# Fitting a minibinder to a CGGC domain-containing protein

The site on this CGGC domain-containing protein poses a problem of mixed chemistry. Its helices present aromatic and aliphatic side chains bordered by charges, while the adjoining loops offer proline rings and exposed backbone. A binder has to cover the nonpolar surfaces while finding partners for any polar groups it takes away from water.

The target sequence is: MSKPIKIGIVICDRYRTCAGGKCLRAMRERAGAFSLYEGKEIELVGYTTCNGCPGGNVEYLGDEMVRNGVDVIHLATGLIVGYPPCPHIETFKSFLETRYGIKVVVGTHPIPEKYRLMHTKLGSWETPEWQPVLAASIADEATRKAYD

The starting design, a minibinder of 72 residues, is: GRRLTLEILRRLARYLRRRADFDRDELRRIAKYLREALKDPDLDIEVKFIAKTILYSIEAYLKYPNYRFRYQ

Predicted structure:
Amino acid sequence: MSKPIKIGIVICDRYRTCAGGKCLRAMRERAGAFSLYEGKEIELVGYTTCNGCPGGNVEYLGDEMVRNGVDVIHLATGLIVGYPPCPHIETFKSFLETRYGIKVVVGTHPIPEKYRLMHTKLGSWETPEWQPVLAASIADEATRKAYD
Amino acid sequence: GRRLTLEILRRLARYLRRRADFDRDELRRIAKYLREALKDPDLDIEVKFIAKTILYSIEAYLKYPNYRFRYQ
Repeated sequence: MSKPIKIGIVICDRYRTCAGGKCLRAMRERAGAFSLYEGKEIELVGYTTCNGCPGGNVEYLGDEMVRNGVDVIHLATGLIVGYPPCPHIETFKSFLETRYGIKVVVGTHPIPEKYRLMHTKLGSWETPEWQPVLAASIADEATRKAYD
Repeated sequence: GRRLTLEILRRLARYLRRRADFDRDELRRIAKYLREALKDPDLDIEVKFIAKTILYSIEAYLKYPNYRFRYQ
């Protein structure tokens, strides 16, 4: 019996009313960034928001997730697809990795196709640093449409 | 310039979070100060983190008309 991989999720506080729906669905379906866990057992040990800009909860949530034995923290896709995209994605990732030595993955559920279309039109992700940020959740078109 | 401390940064964050409107030139001066202070390679990681989140929030506020700080 292998131990489950312990997952924490941090969502964008601007979009907290989502109730975790697509993130939890993607965990179950091993979709988007959760395809990393295909064939593996996972356990959600933390789910919270950044508490709003400039992110006053990130220091506290790291402490709590470590106490619960988190192996990987996922920064949710809502940070990527917000209006605007979260300006703190790399800052949150770097801080959590450096301060706690925890792997951080940017992305949870697949990017919904409706948001991909809008952000392409707006040019939100045009600079090269966005390509690695999108990678875990971009998925194929059919999958993105299933997450609209 | 003066060295950043957690107390200075927490006071600045409270200032930004408690107001609905700002002098844009004041925000640009704060951003310039934070960019310069962030060049210090010896900053504590928590100081650097908070300074970056404040700086990038100010930049987003100046760039995007619908961006707001929490608790405005």

None of these binders has been made or assayed, so all structures and binding effects are predictions.

In the starting model, the binder's third helix lies across the site, its first helix sits alongside, and its C-terminal loop runs beside the target's loops. Each round makes one or more substitutions in the incumbent, the best design so far.

## The surface around target Pro54 and Pro87

Round 1 makes R17A/R68K. Binder Arg17, in the first helix, rests against target Pro54, and Arg68, in the binder's loop, only grazes target Cys53. The variant is predicted to bind about as well as the incumbent, which stays. Ala17 makes no consistent contact, and Lys68 remains as peripheral as the arginine. Neither arginine seems essential in this design.

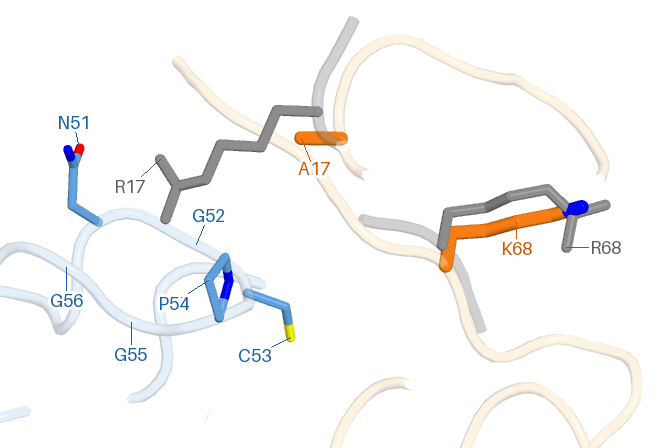
R17A/R68K near target Asn51 through Gly56, with old side chains in gray, new ones in orange and target residues in blue. Dashes in these pictures mark polar contacts in a single prediction; a bond that most other predictions lack is treated as absent in the text.

Round 2 tries S57N/Y67E. Ser57, in the binder's third helix, touches target Pro54 and hydrogen-bonds to His88, while the loop residue Tyr67 covers target Cys53, Pro84 and Pro87. The pair underperforms severely in silico. No reliable bound arrangement emerges, so new contacts cannot be assigned. A carboxylate is probably a poor replacement for a ring among prolines, but either substitution could be responsible.

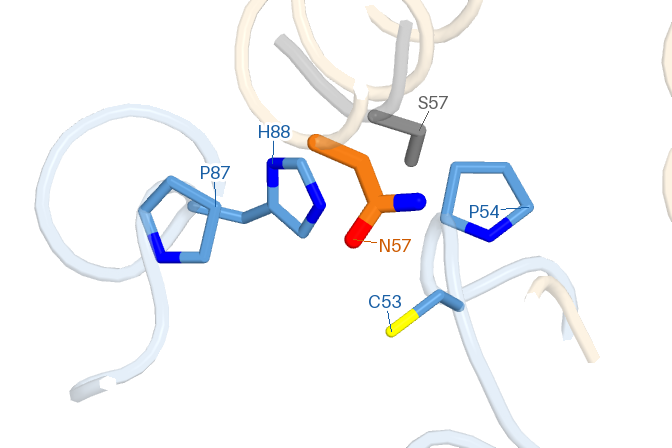
S57N with target Cys53, Pro54, Pro87 and His88.

Round 3 changes that serine alone, with S57L, placing a larger, nonpolar group by target Pro54 and His88. Predicted binding is far worse. Leu57 merely brushes the target and cannot form the hydrogen bond, and binder Tyr67 loses target Cys53 and Pro87. The leucine may be too bulky, holding its neighbors off the surface.

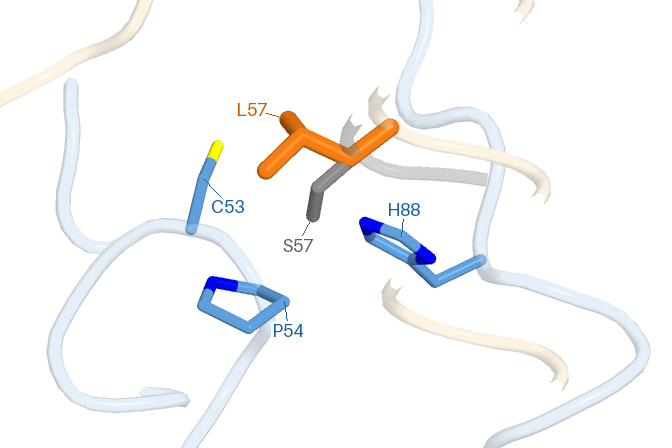
S57L with target Cys53, Pro54 and His88.

Round 4 combines A60L/Y67E. Binder Ala60, in the third helix, meets target Pro87, which Tyr67 also covers along with target Cys53 and Pro84. This variant underperforms the incumbent by a wide margin in silico, and its position on the target is uncertain. Crowding by leucine and loss of the aromatic ring are both plausible causes, and this round cannot separate them.

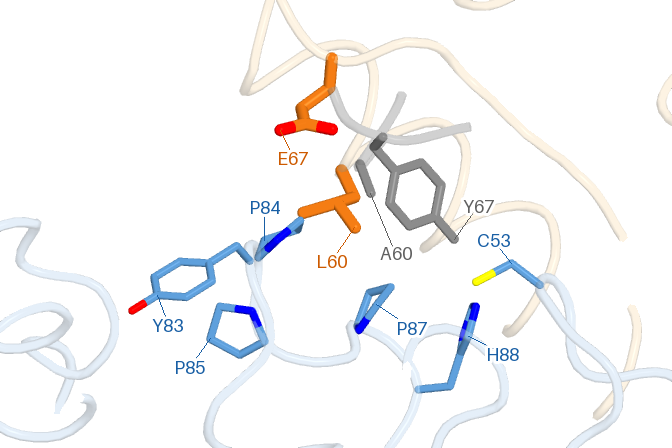
A60L/Y67E laid onto the earlier design's pose, with target Cys53, Tyr83, Pro84, Pro85, Pro87 and His88.

## The target's helical face

Round 5 introduces F49I. Binder Phe49 projects from the third helix among target Val58, Glu59, Thr91, Phe92 and Phe95. The variant is predicted to bind much worse. Ile49 still reaches target Val58, Thr91 and Phe95 but misses Glu59 and Phe92. Hydrophobicity alone appears insufficient: a short, branched side chain cannot fill the same space as a flat ring.

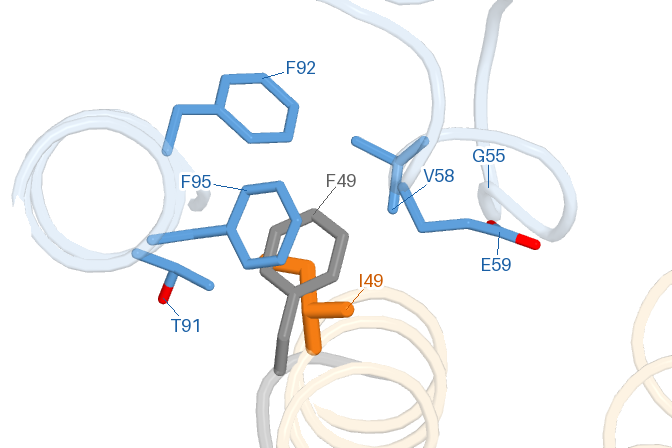
F49I with target Gly55, Val58, Glu59, Thr91, Phe92 and Phe95.

Round 6 makes Y56Q, two turns along the same binder helix, where Tyr56 only skims target Pro87, His88 and Thr91. The variant outperforms the incumbent in silico. Gln56 settles against Pro87 and His88 and hydrogen-bonds to both His88 and Thr91. Its amide, which can donate and accept hydrogen bonds, probably suits this polar patch better than the rigid phenol. Elsewhere, binder Thr53 gains contact with His88, and binder Arg17 and Arg70 add hydrogen bonds to the target's Cys53 backbone and Asn51, respectively. Y56Q is carried forward in the new incumbent.

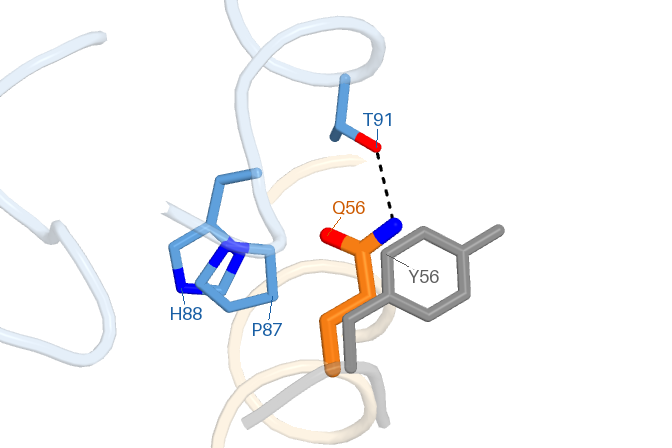
Y56Q with target Pro87, His88 and Thr91.

Round 7 tests R10K/I45H. Arg10, in the binder's first helix, hydrogen-bonds to target Tyr60, and Ile45, in the third, lies against target Phe95, Thr98 and Arg99. The result is worse predicted binding. Lys10 forms a salt bridge with target Glu59, but His45 loses Arg99. The more polar imidazole may fit this surface less well, although the lysine could also contribute.

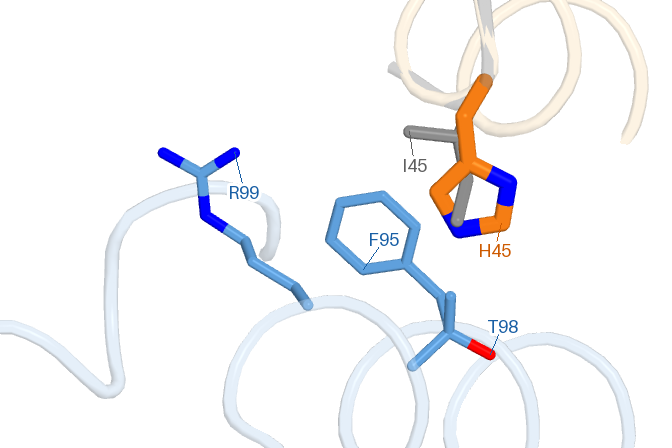
I45H with target Phe95, Thr98 and Arg99.

## Target His88 and the neighboring loops

Round 8 applies S57N alone to the binder serine that touches target Pro54 and bonds to His88. It underperforms greatly in silico. Asn57 retains both interactions, so its own contacts do not explain the loss. However, binder Arg17 loses its hydrogen bonds to the backbone of target Asn51 and Gly52, gaining one at Pro54, and binder Thr53 loses its bond there. The larger side chain may shift the helix enough to disturb these neighbors.

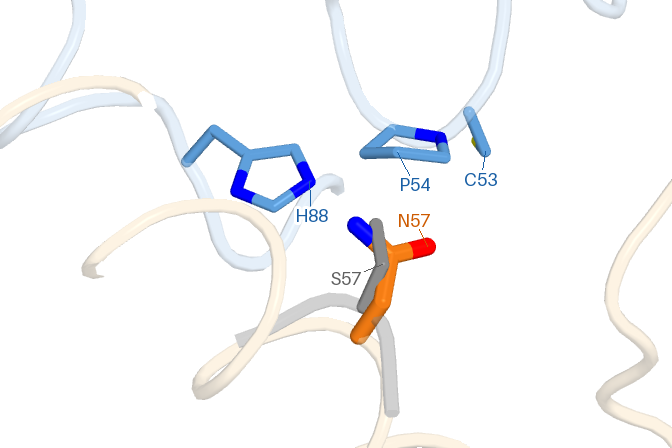
S57N with target Cys53, Pro54 and His88.

Round 9 makes I50V/S57N, adding a change at binder Ile50, a third-helix residue resting on target Glu59. The combination is predicted to bind far worse. Both new residues keep their predecessors' partners, yet binder Arg17 releases the backbone of target Asn51, Gly52 and Cys53. S57N could account for the loss by itself, and the smaller valine does not rescue it.

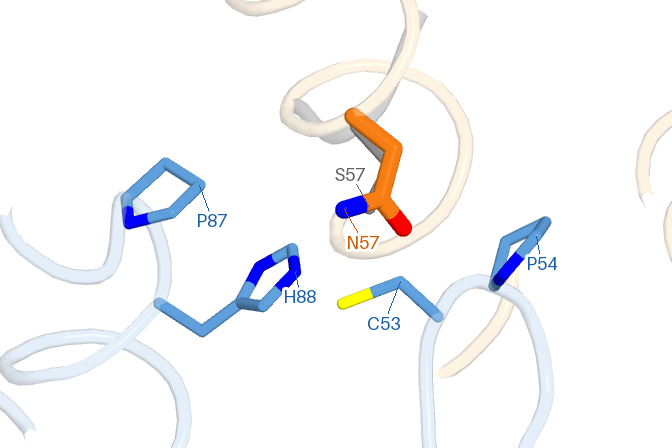
S57N with target Cys53, Pro54, Pro87 and His88.

Round 10 alters the binder's loop with Y64L/R70M. Tyr64 lies on target Pro84. Arg70 forms a salt bridge with target Asp13, hydrogen-bonds to Asn51, touches Gly52 and pairs backbone to backbone with Cys53, though it sits near the like charge of target Arg16. In silico, the variant underperforms heavily. Leu64 keeps the proline contact, whereas Met70 simply leans on target Arg14 and Cys53. Losing the polar network is a likely cause, but an effect of Y64L is not excluded.

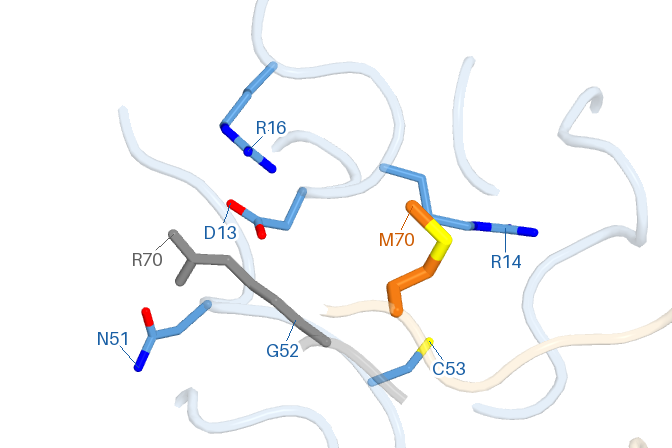
R70M with target Asp13, Arg14, Arg16, Asn51, Gly52 and Cys53.

## The rim at target Phe95 and Arg99

Round 11 places a negative charge at the rim with I45D, replacing the binder isoleucine that covers target Phe95, Thr98 and Arg99. The design is predicted to bind worse. Asp45 makes only glancing contact with Phe95 and no salt bridge with Arg99. The short carboxylate apparently gives up nonpolar contact without benefiting from the nearby positive charge.

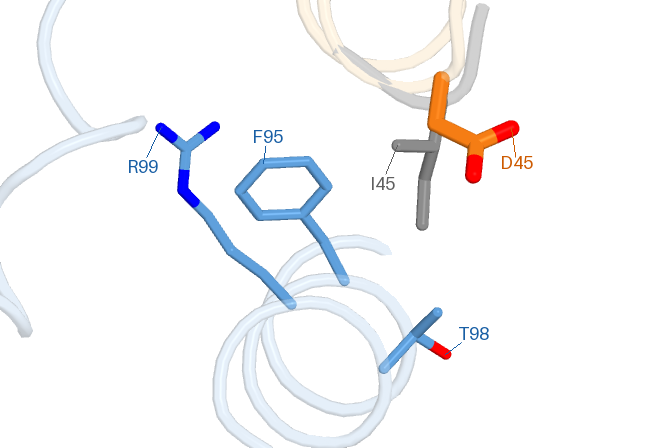
I45D with target Phe95, Thr98 and Arg99.

Round 12 offers the same patch a longer, neutral side chain, with I45Q. This too underperforms in silico. Gln45 reaches target Phe95 and Arg99 but misses Thr98, and farther away binder Arg70 loses its salt bridge. Taken together, histidine, aspartate and glutamine suggest that position 45 prefers a hydrocarbon side chain, which can lie against both an aromatic ring and an arginine's aliphatic stem.

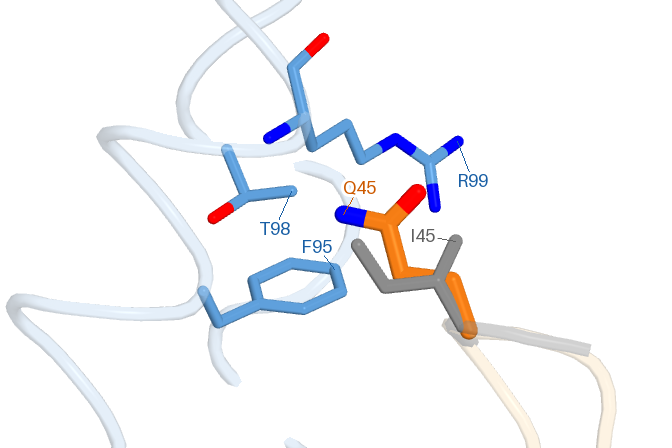
I45Q with target Phe95, Thr98 and Arg99.

## The target's Asn51 loop and adjoining helices

Round 13 brings together R17V/S57A. In the incumbent, Arg17 hydrogen-bonds to the backbone of target Asn51, Gly52 and Cys53, Ser57 bonds to target His88, and both touch Pro54. Binding is predicted to be worse. Val17 hardly reaches the target, and Ala57 keeps Pro54 but lacks a hydroxyl for His88. Both substitutions remove hydrogen bonds, so either may matter, even though the starting design tolerated losing Arg17.

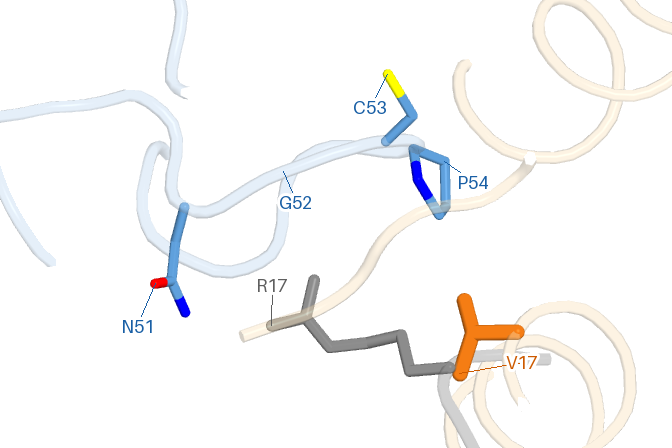
R17V with target Asn51, Gly52, Cys53 and Pro54.

Round 14 enlarges two residues of the binder's third helix with I50R/A60V. Ile50 contacts target Glu59, and Ala60 contacts target Pro87. The variant underperforms the incumbent in silico. Locally it gains contacts, since Arg50 forms a salt bridge with Glu59 and Val60 reaches both Pro84 and Pro87. Binder Arg17, however, loses its bonds to the target backbone. The added bulk may cost more elsewhere than it earns nearby.

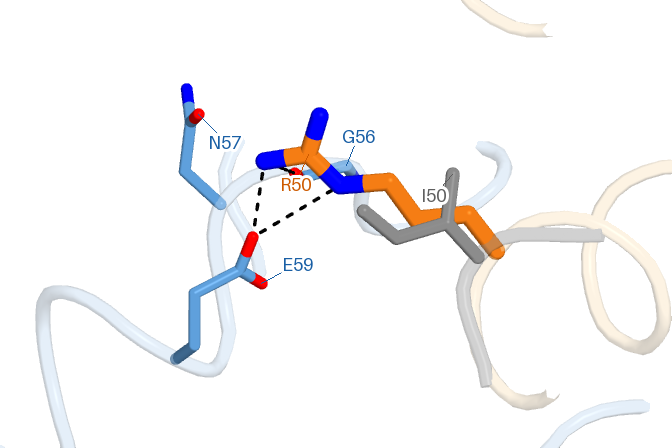
I50R with target Gly56, Asn57 and Glu59.

Round 15 makes R17H/F49N, replacing the binder arginine that holds the target's Asn51 loop and the phenylalanine seated among target Val58, Thr91, Phe92 and Phe95. Far worse binding is predicted. The binder adopts a different orientation, with His17 against target Pro84 and Pro87 and Asn49 lacking any stable partner. Given round 5, loss of the aromatic anchor is a likely contributor, though the two effects are not separated.

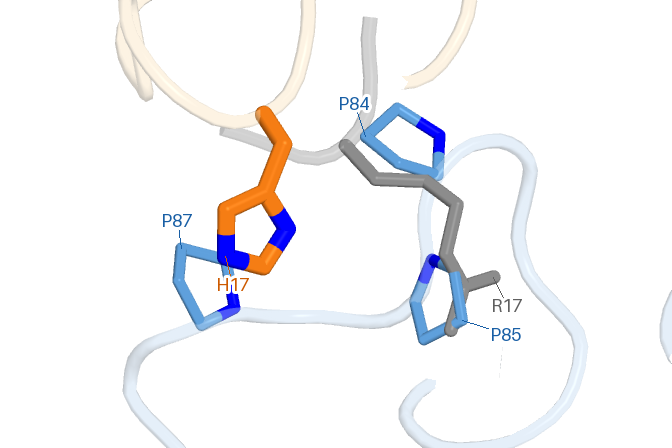
R17H, with the old binder laid onto the variant's pose, beside target Pro84, Pro85 and Pro87.

Round 16 tries F49Y/Y64D, adding a hydroxyl to that same binder ring and replacing the loop tyrosine that lies on target Pro84. The pair underperforms sharply in silico. Tyr49 keeps target Thr91 and Phe95 and hydrogen-bonds to Ser94, but leaves Val58 and Phe92. Asp64 makes no lasting contact. The hydroxyl may draw the ring out of its nonpolar seat, and the uncovered proline may add to the cost.

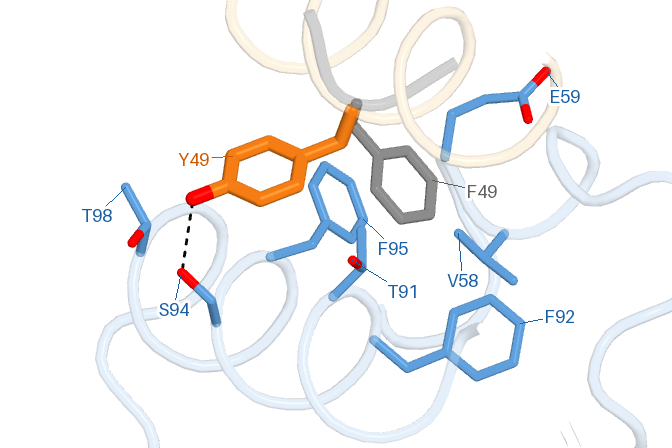
F49Y with target Val58, Glu59, Thr91, Phe92, Ser94, Phe95 and Thr98.

Round 17 tests Q56M at the binder glutamine that touches target Pro87 and hydrogen-bonds to His88 and Thr91. The variant is predicted to bind much worse. Met56 retains only Pro87. Methionine is similar to glutamine in size and flexibility, so this result, like the comparison with tyrosine, points to well-placed hydrogen bonds as the need at this position.

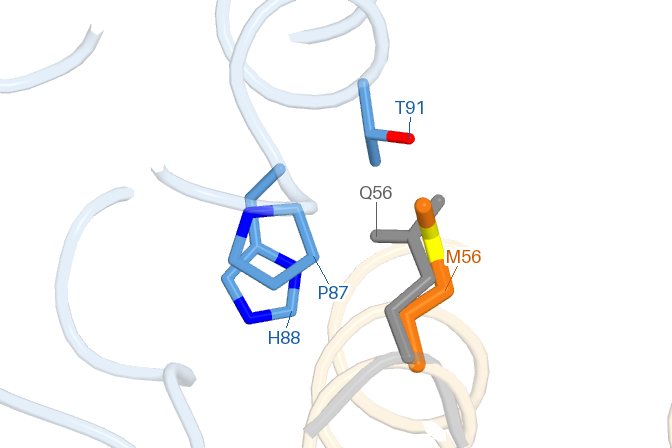
Q56M with target Pro87, His88 and Thr91.

## The charged edge at target Asp13 and Arg16

Round 18 makes R70G/Y71R in the binder's loop. Arg70 engages target Asp13 and Asn51 through Cys53 while lying close to target Arg16, and Tyr71 has no consistent partner in the incumbent. The variant is predicted to bind better, and both substitutions are kept. Gly70 preserves the backbone hydrogen bond with Cys53, Arg71 takes over the salt bridge with Asp13 and lies against Arg16, and the backbone of binder Gln72 gains a hydrogen bond to Arg16. Glycine's flexibility may let the loop present its charge from a better position, although like charges remain close and neither substitution is tested alone.

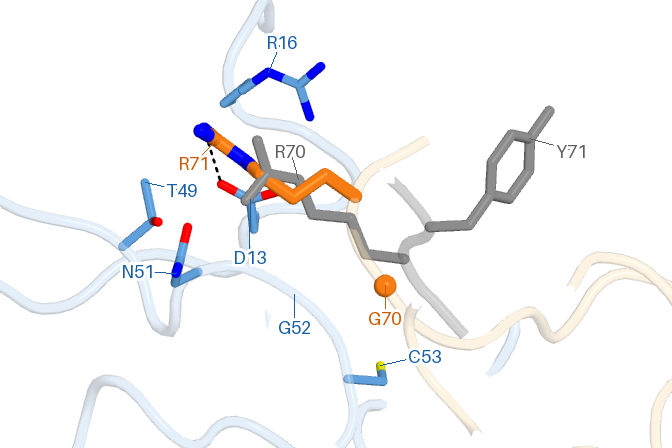
R70G/Y71R with target Asp13, Arg16, Thr49, Asn51, Gly52 and Cys53.

## The interface as a whole

The best design carries Y56Q/R70G/Y71R and is predicted to bind far better than the start, with a confidently modelled interface.

Its sequence is: GRRLTLEILRRLARYLRRRADFDRDELRRIAKYLREALKDPDLDIEVKFIAKTILQSIEAYLKYPNYRFGRQ

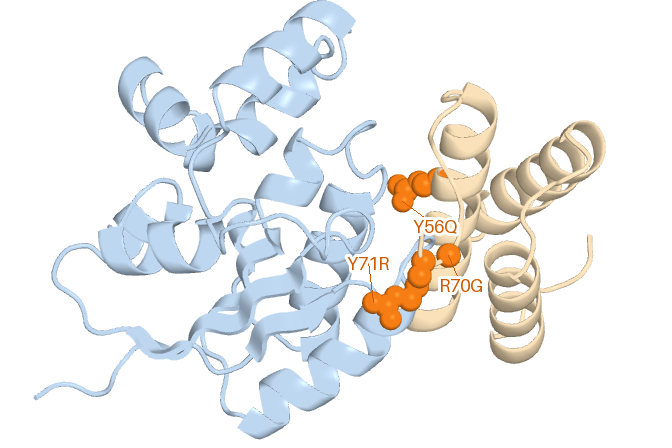
The whole final complex, with the target in pale blue, the binder in pale orange and side chains that differ from the start as orange spheres.

The predictions favor a binder whose third helix changes chemistry along its length. Against the target's nonpolar face, they favor an aliphatic Ile45 over polar residues and the plain ring of Phe49 over the alternatives tried. Beside target His88, they favor an amide at binder position 56 and a small hydroxyl at 57, where leucine and asparagine are both costly.

Binder Ala60, Tyr64 and Tyr67 cover the target's proline-rich loop, and binder Arg17 bonds to exposed target backbone, though the evidence for these residues comes only from paired substitutions. At the charged edge, the favored arrangement is Gly70 with Arg71, which keeps the backbone bond to target Cys53 and supplies a positive partner for Asp13.

The predictions argue against replacing the loop tyrosines at 64 and 67 with acids, removing hydrogen-bonding groups at 56, or adding bulk at 57. They also give no support to gaining a salt bridge with target Glu59 when existing packing or hydrogen bonds are lost in the same design.